# Shaping a minibinder against HxsD

Let's begin with a leucine. It sits midway along a helical stretch of our target, a greasy side chain with charged and polar neighbours close by. The target is HxsD, a His-Xaa-Ser system protein from Pseudomonadota, and facing it is an 88-residue minibinder.

Here is the target: MGTETAVTFDANVFSLETVKRALYRCSDQSQFDITSEGGAITVTFSAIDPDGLADKIRNEVLDQDLRDTLSKETANVRTLILANAFSDTGLIR

Here is the starting binder: SEEEREKYRELVRATFAAIDELIEKAEKMPAKNPEALQEVIESAKRVRDILGKYFEGKGSEIAADPKRLYKIASEYLQYFKKFLDLLS

Here is the predicted structure of the unmutated complex.
């Protein structure tokens, strides 16, 4: 009988898309089922070392959330830098 | 190991110091495009604040990995250096 376990994330803190992107980075280690209900995102998987994979999933979700948050905070800067560069070349009016 | 974790904590602190120095330098920089420069400065300050909160472990329900944080912090330091170079 395989060992099935779950890791749960607060949907008010983490977006489903963030969790999906994090799981993609872990996809070679297991198959994951994701459900989103009642303010919770639940990741279900089977693993030989379920505590180890659960810790990795938590770390990957935190890593991805930080990256997503920082990307949002720098989006306007990227746009301004591109507009500045293209204005010098005449590509943006 | 705990020795490896402390090594990366020191690298994170050094990276934060480098970001702080970059911000101070940028605040004194003459600018061809002052609006773009100010947005870079403000963005770097927000990024630094977010990274600092993650480093301090304010999310006690969230495990902090200093090696991963060092990698992200280093990426954003180089990102902001590049943006300031483009504005100089």
């Amino acid at each position: 009988m395989g060992t099935e376990t779950a890791v749960t994330f607060d949907a008010n803190v983490f977006s489903l898309e963030t969790v999906k992107r994090a799981l993609y980075r872990c996809s070679d280690q297991s198959q994951f089922d994701i459900t989103s209900e009642g303010g919770a995102i639940t990741v279900t998987f089977s693993a030989i070392d379920p505590d180890g994979l659960a810790d990795k999933i938590r770390n990957e979700v935190l890593d991805q959330d930080l990256r997503d948050t920082l990307s949002k905070e720098t989006a306007n800067v990227r746009t301004l830098i591109l507009a500045n560069a293209f204005s010098d070349t005449g590509l943006i009016r | 190991s705990e020795e490896e974790r402390e090594k990366y904590r020191e690298l994170v602190r050094a990276t934060f110091a480098a970001i702080d120095e970059l911000i101070e330098k940028a605040e004194k920089m003459p600018a061809k495009n002052p609006e773009a420069l100010q947005e870079v400065i403000e963005s770097a300050k927000r990024v630094r604040d977010i990274l600092g909160k993650y480093f301090e472990g304010k999310g006690s329900e969230i495990a902090a990995d200093p090696k991963r944080l060092y990698k992200i912090a280093s990426e954003y330091l180089q990102y902001f250096k590049k943006f300031l170079d483009l504005l100089s």

Every structure and binding effect we discuss is computed, and none is measured.

That leucine is the target's Leu70. To one side lie Leu62 and Leu66, among the acids Glu60, Asp63 and Asp65. To the other lie Glu73, Thr74 and the nonpolar Val77, Leu80 and Ile81. The binder covers this strip mainly with its second and third helices. Every edit is to the binder, and each variant is built on and compared with the best design so far, our baseline.

## 1. Valine 47 to leucine, leucine 87 to methionine

Val47, in helix 2, rests against the target's Leu70, and Leu87, in helix 3, against its Ile81. For this pair, the model expects binding to fall sharply. The binder can no longer be placed with confidence, so we have no new contacts to read. Longer side chains may crowd the interface, but we cannot blame either edit alone. We keep the starting design.

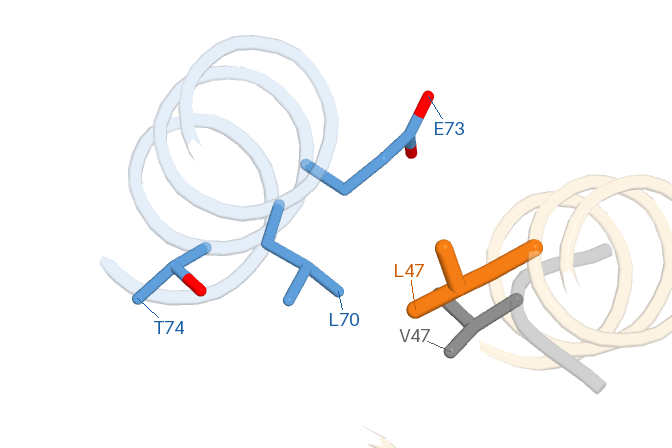
Valine 47 to leucine, with the old side chain gray, the new one orange, and the target's Leu70, Glu73 and Thr74 blue. Only one of the repeated predictions is pictured each time, with dashes for its possible hydrogen bonds; the description keeps to bonds found in a majority of the models.

## 2. Phenylalanine 80 to alanine

Phe80, in helix 3, only grazes the target's Thr74. The alanine variant is predicted to be a weaker binder, so we leave it behind. Ala80 makes no lasting contact, while the binder's Tyr76 loses the target's Leu70 and its Ile62 loses the target's Phe14. The ring probably helps hold neighbouring side chains in place.

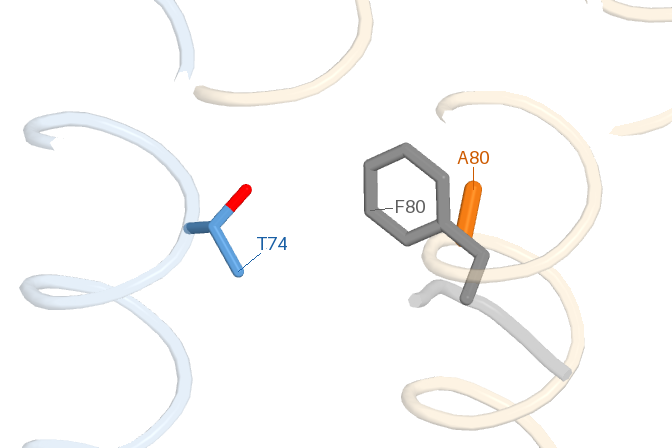
Phenylalanine 80 to alanine, beside the target's Thr74.

## 3. Serine 43 to threonine, arginine 46 to lysine

Both sit in helix 2 and engage the target's Glu73: Ser43 hydrogen-bonds to its backbone, and Arg46 lies against it in a salt bridge. In the prediction, this pair seems to help binding. Thr43 now meets the target's Thr74 and Val77, while Lys46 hardly reaches Glu73. The binder's Val40 and Leu87 also pick up the target's Ile81 and Asn84, respectively. Threonine's extra methyl plausibly suits this nonpolar patch, though the edits are not separated. Both enter the baseline.

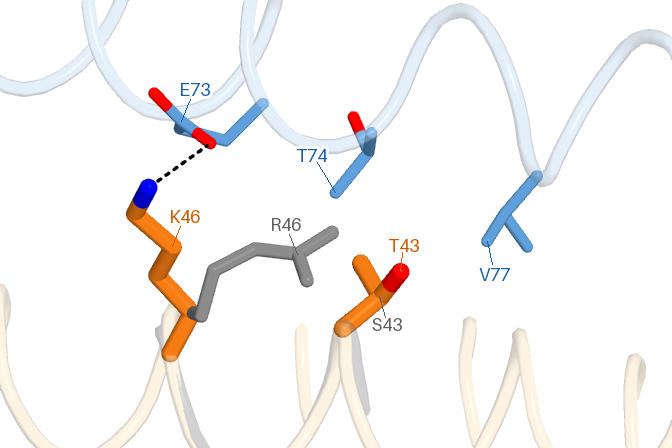
Serine 43 to threonine and arginine 46 to lysine, with the target's Glu73, Thr74 and Val77.

## 4. Tyrosine 76 to leucine

Tyr76 reaches from helix 3 across the target's Leu70 and Thr74. The predicted outcome is a large loss of affinity. Leu76 keeps Leu70 but misses Thr74, and contacts shift elsewhere, with the binder's Glu75 losing its salt bridge to the target's Arg67. A shorter, branched side chain may seat the helix differently. Tyrosine stays.

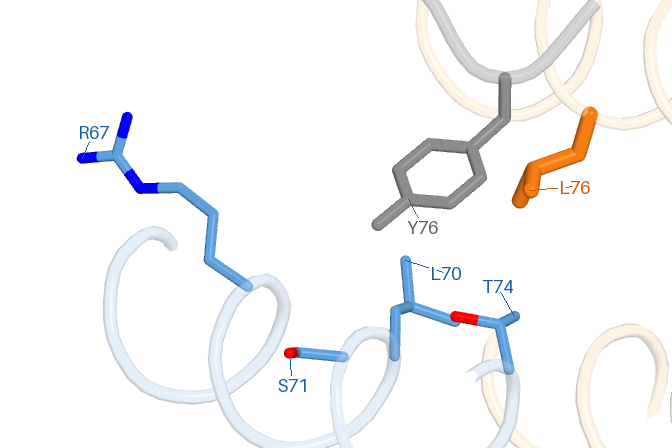
Tyrosine 76 to leucine, with the target's Arg67, Leu70, Ser71 and Thr74.

## 5. Tyrosine 76 to arginine

The same tyrosine, spanning the target's Leu70 and Thr74, now becomes long and positively charged. Carrying arginine, the binder is predicted to be severely impaired in binding. Arg76 retains only Leu70, and the binder's Leu86 comes away from the target's Ile81. A charge may be costly beside that leucine and near the target's Arg67. The baseline stands.

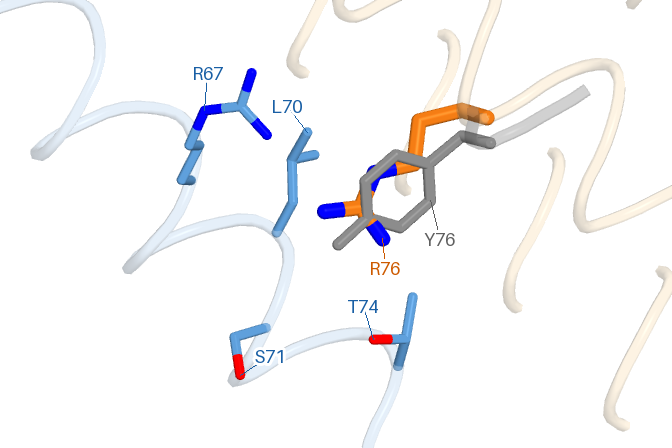
Tyrosine 76 to arginine, with the target's Arg67, Leu70, Ser71 and Thr74.

## 6. Lysine 46 to glycine

Lys46, in helix 2, just brushes the target's Glu73. The glycine variant is likely to bind about as well as the baseline. Contact with Glu73 remains marginal, and the binder's Leu86 loses the target's Ile81. We can infer that the lysine side chain contributes little, but with nothing gained, it stays.

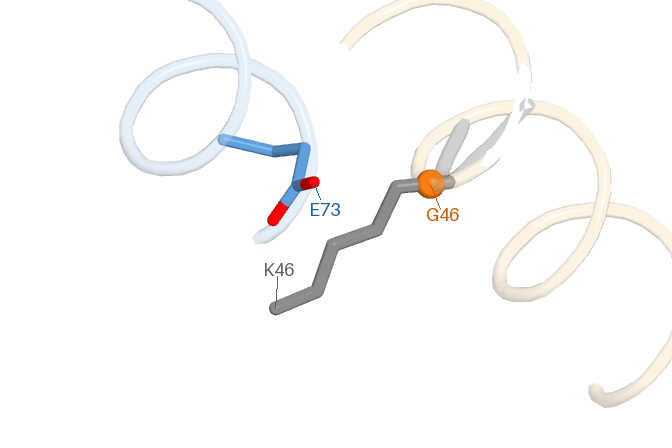
Lysine 46 to glycine, near the target's Glu73.

## 7. Lysine 46 to arginine, arginine 68 to histidine

Lys46 skims the target's Glu73. Arg68, in helix 3, forms salt bridges with the target's Glu60 and Asp63, close to its like-charged Arg25. For these edits, the model expects binding to hold. Arg46 restores the bridge to Glu73, while His68 gives up its bridges and scarcely meets Asp63. The changes may cancel, or each may matter little. Neither is kept.

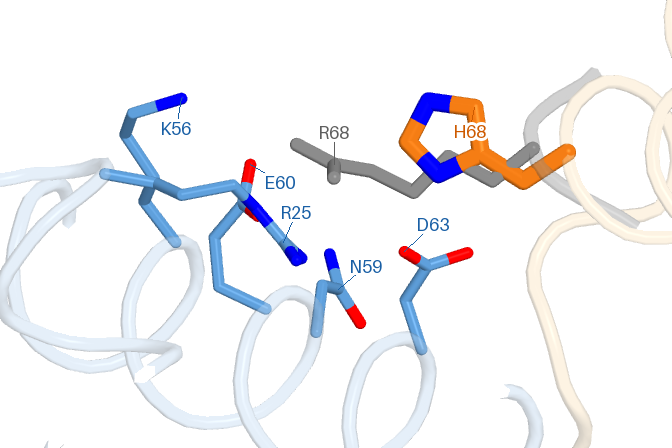
Arginine 68 to histidine, with the target's Arg25, Lys56, Asn59, Glu60 and Asp63.

## 8. Isoleucine 62 to glutamate, leucine 86 to valine

The binder's Ile62, in the loop between helices 2 and 3, currently leans on the target's Arg58. Leu86, in helix 3, touches the target's Ile81. This variant is predicted to be a stronger binder, and it becomes the baseline. Glu62 only grazes the target's Leu62, and Val86 keeps Ile81. The binder's Lys58 gains the target's Val13 and a salt bridge to its Asp65. Perhaps a polar residue lets the loop settle differently, but either edit could be responsible.

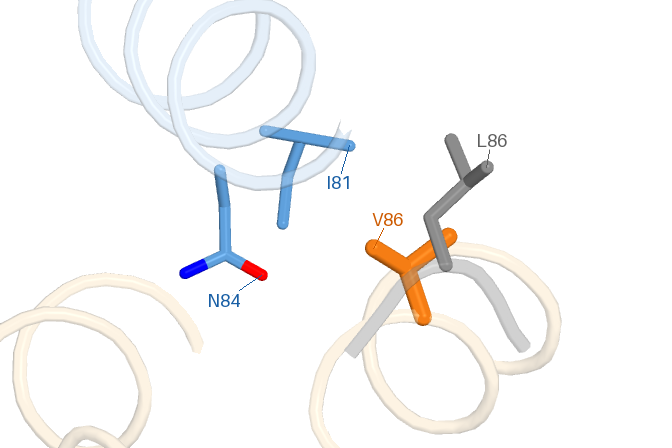
Leucine 86 to valine, with the target's Ile81 and Asn84.

## 9. Glutamate 75 to tryptophan

Glu75, in helix 3, pairs with the target's Arg67 in a salt bridge. As modelled, tryptophan seems to hurt binding, and we drop it. The ring finds no stable partner, and farther along the helix Val86 and Leu87 lose the target's Ile81 and Asn84, respectively. Its bulk may disturb how the helix lies, which could matter more than the missing bridge.

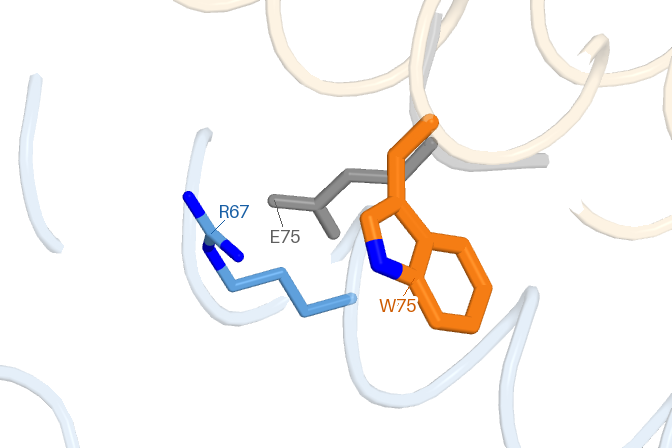
Glutamate 75 to tryptophan, beside the target's Arg67.

## 10. Alanine 64 to leucine

Ala64, in the loop, makes only glancing contact with the target's Leu62. The predicted outcome is a gain of affinity. Leu64 settles against the target's Leu62 and Asp63, and the backbone of the binder's Asp65 now hydrogen-bonds to the target's Asn59. The binder's Lys58 loses its recent contacts, but covering more nonpolar surface and steadying the loop probably outweigh that. We carry the leucine forward.

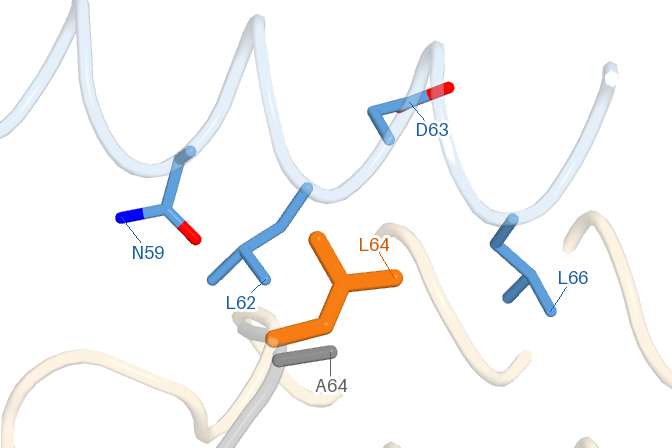
Alanine 64 to leucine, with the target's Asn59, Leu62, Asp63 and Leu66.

## 11. Arginine 68 to lysine, tyrosine 76 to glutamine

In helix 3, Arg68 bridges to the target's Glu60 and Asp63 and lies along its Asn59, while Tyr76 covers its Leu70 and Thr74. Carrying both edits, the binder is essentially unchanged in predicted binding, so the baseline stands. Lys68 keeps the Glu60 bridge and still touches Asp63. Gln76 holds only Leu70, just as leucine and arginine do, so losing Thr74 cannot by itself explain their large drops. The contacts leave open why this pair is tolerated.

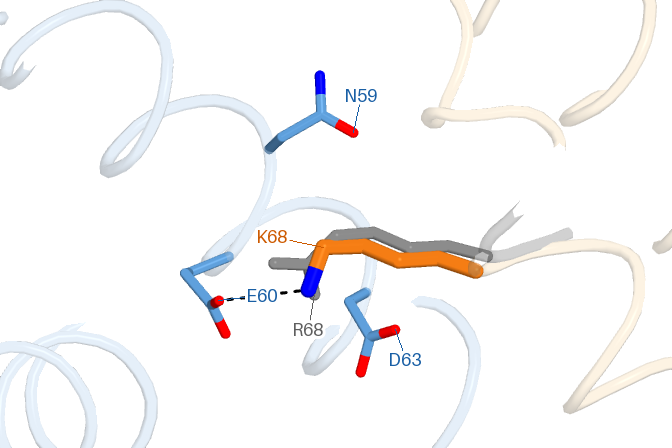
Arginine 68 to lysine, with the target's Asn59, Glu60 and Asp63.

## 12. Lysine 82 to methionine

Lys82 is in helix 3 and has no persistent partner on the target. The methionine variant is likely to bind about as well as the baseline. Met82 has no partner either, which probably explains the result, although the binder's Lys58 regains the target's Val13 and Asp65. We keep lysine.

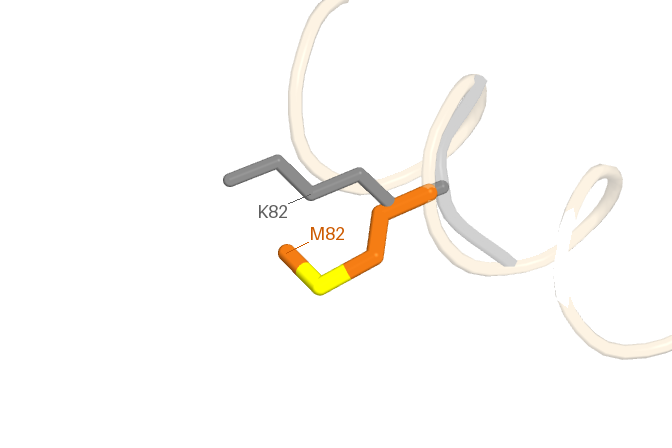
Lysine 82 to methionine, with no target residue near enough to draw.

## 13. Leucine 64 to asparagine, arginine 68 to leucine

The loop's Leu64 rests on the target's Leu62 and Asp63, and nearby Arg68 bridges to the target's Glu60 and Asp63. For this pair, the model expects binding to fall steeply. Asn64 merely brushes the target's Asn59, Leu68 touches Asp63 with no charge to offer, and the loop's backbone hydrogen bond disappears. The chemistry looks mismatched, polar where the target is greasy and greasy where it is acidic, though we cannot divide the blame. Both edits are discarded.

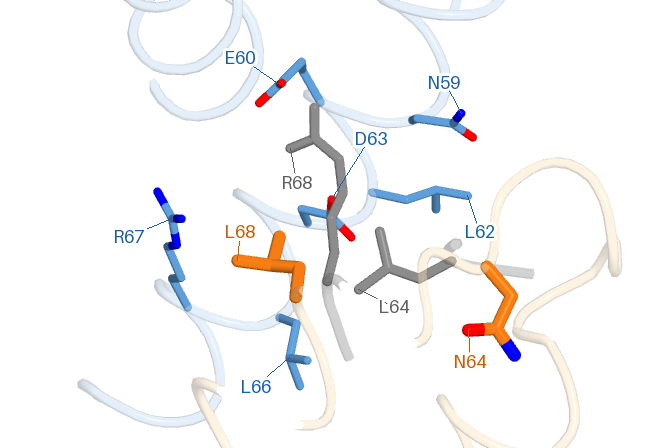
Arginine 68 to leucine and leucine 64 to asparagine, with target residues including Asn59, Glu60, Leu62 and Asp63.

## 14. Valine 40 to methionine, isoleucine 72 to methionine

Val40, in helix 2, meets the target's Ile81, and Ile72, in helix 3, meets its Leu66 and Arg67. The double methionine variant is predicted to be a weaker binder. Met72 adds the target's Leu70, but Met40 leaves Ile81 and only skims Val77. The binder's Val86 also loses Ile81, and its Glu75 loses the salt bridge. Compact, branched side chains may fit better at one or both positions, and we retain them.

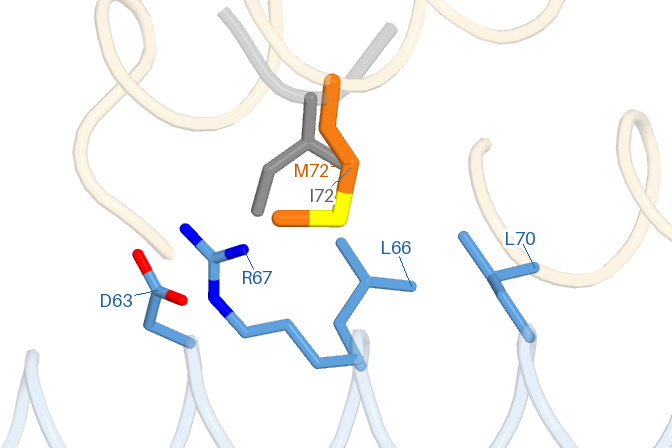
Isoleucine 72 to methionine, with the target's Asp63, Leu66, Arg67 and Leu70.

## 15. Aspartate 65 to glutamine, glutamate 75 to aspartate

The binder's Asp65, in the loop, hydrogen-bonds through its backbone to the target's Asn59, and its Glu75 bridges to the target's Arg67. In the prediction, the pair seems neutral for binding. Gln65 keeps that bond, which needs no particular side chain, and also leans on Asn59. The shorter Asp75 loses Arg67, suggesting that the bridge is dispensable or its loss offset. Neither edit goes forward.

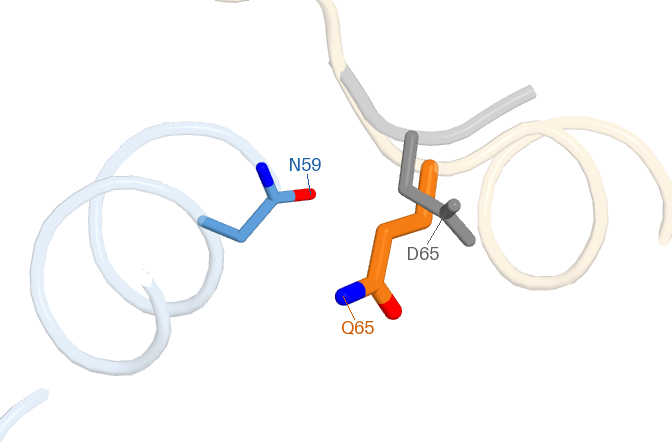
Aspartate 65 to glutamine, beside the target's Asn59.

## 16. Threonine 43 to valine

Thr43, in helix 2, sits against the target's Thr74 and Val77. The predicted outcome is no real change in affinity. Val43 keeps both contacts, and the binder's Lys46 gains a salt bridge to the target's Glu73. Valine has threonine's shape without the hydroxyl, so shape is probably what counts here. Threonine remains.

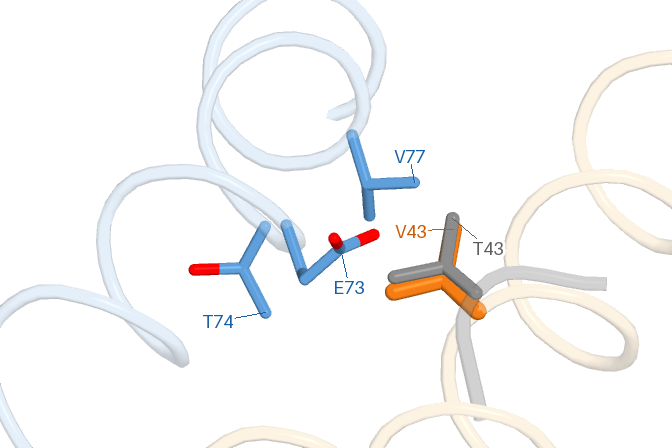
Threonine 43 to valine, with the target's Glu73, Thr74 and Val77.

## 17. Tyrosine 54 to lysine, tyrosine 76 to phenylalanine

Tyr54, in helix 2, covers the target's Leu62 and Leu66 and hydrogen-bonds to its Asp65. Tyr76 spans the target's Leu70 and Thr74. Carrying these edits, the binder is expected to be impaired in binding. Lys54 retains only Leu66, Phe76 has just a faint contact with Thr74, and the binder's Ile50 and Leu51 lose the target's Thr69 and Leu70, respectively. One or both tyrosines may help seat the helices, and both stay.

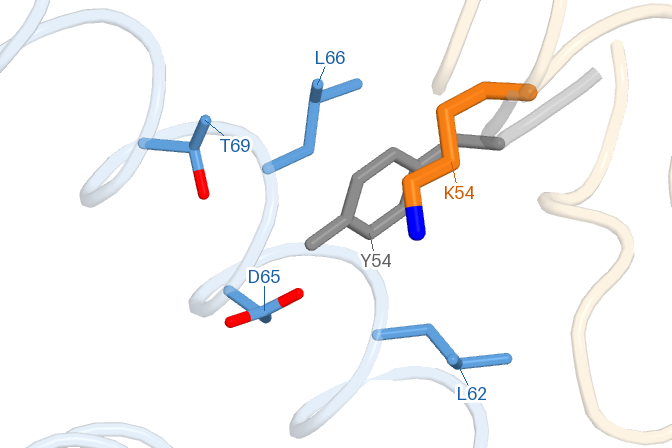
Tyrosine 54 to lysine, with the target's Leu62, Asp65, Leu66 and Thr69.

## 18. Glutamate 75 to glutamine

This edit keeps the size of Glu75 but removes the charge that pairs with the target's Arg67. The glutamine variant is likely to bind about as well as the baseline, and is not adopted. Gln75 hardly reaches Arg67, so the bridge appears to be worth little. That supports bulk as the trouble with tryptophan.

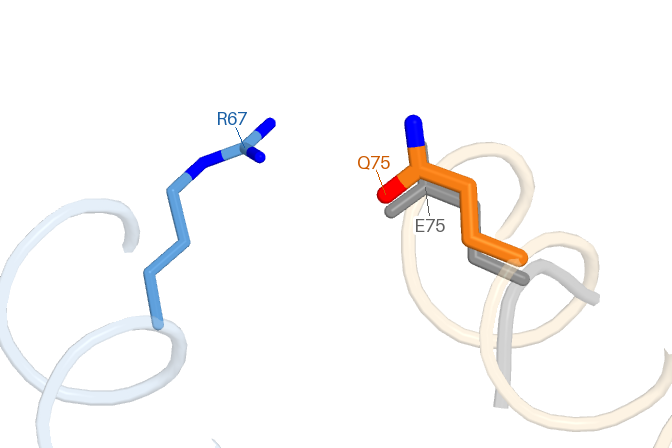
Glutamate 75 to glutamine, beside the target's Arg67.

## 19. Alanine 36 to isoleucine, threonine 43 to valine

In helix 2, Ala36 touches the target's Leu80, and Thr43 its Thr74 and Val77. For these edits, the model expects binding to hold. Val43 preserves its contacts, while Ile36 trades Leu80 for the target's Asn84. The larger side chain seems to move a contact without adding much, and we keep neither edit.

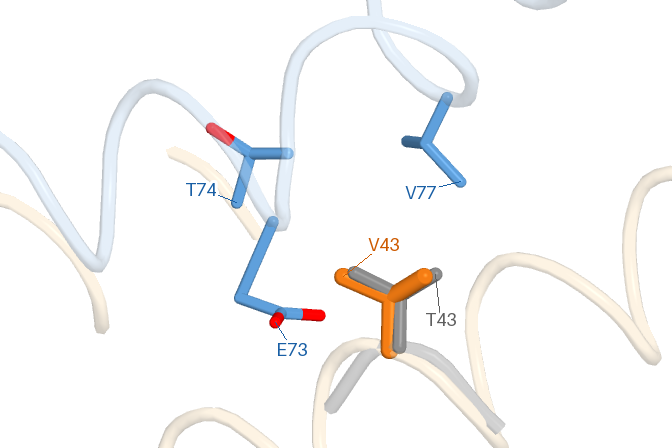
Threonine 43 to valine, facing the target's Glu73, Thr74 and Val77.

## What HxsD wants from a binder

The best design is variant 10, predicted to bind far better than the start. It carries serine 43 to threonine, arginine 46 to lysine, isoleucine 62 to glutamate, alanine 64 to leucine and leucine 86 to valine.

Here is its sequence: SEEEREKYRELVRATFAAIDELIEKAEKMPAKNPEALQEVIETAKKVRDILGKYFEGKGSEEALDPKRLYKIASEYLQYFKKFLDVLS

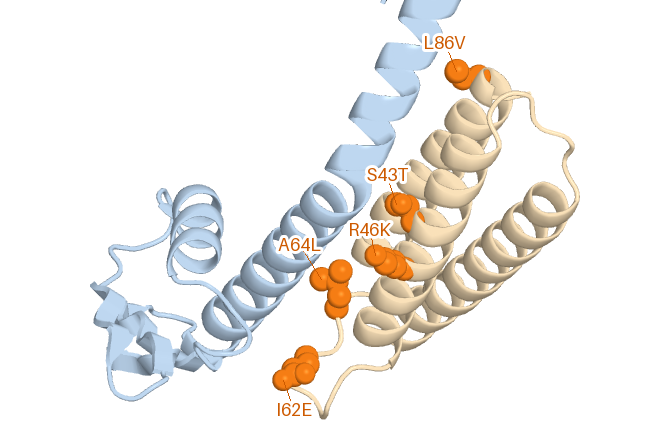
The whole final complex, with the target pale blue, the binder pale orange and side chains that differ from the start as orange spheres.

The predictions favor a continuous nonpolar face along the target's helical strip. In this confidently modelled interface, the binder's Val47, Ile50, Leu51, Tyr54, Ile72 and Tyr76 surround the target's Leu66 and Leu70. The binder's Ala36, Val40, Thr43, Phe83, Val86 and Leu87 cover the end bearing the target's Val77, Leu80 and Ile81.

On the binder, they favor leucine at 64, the one gain traced to a single edit, and a small branched residue, threonine or valine, at 43. They favor keeping the tyrosines at 54 and 76, although glutamine at 76 is tolerated alongside lysine at 68, and keeping Phe80 despite its slight direct contact. A positive side chain at 68 complements the target's Glu60 and Asp63, though that position is never edited alone. Charges at binder positions 46, 75 and 82 appear optional.

The predictions argue against leucine or arginine at 76, alanine at 80 and tryptophan at 75. With evidence only from pairs, they also disfavor a polar 64 combined with a greasy 68, and longer side chains at 47 and 87 or at 40 and 72. What they favor is more nonpolar surface where the loop falls short of the target, with the existing fit of the helices preserved.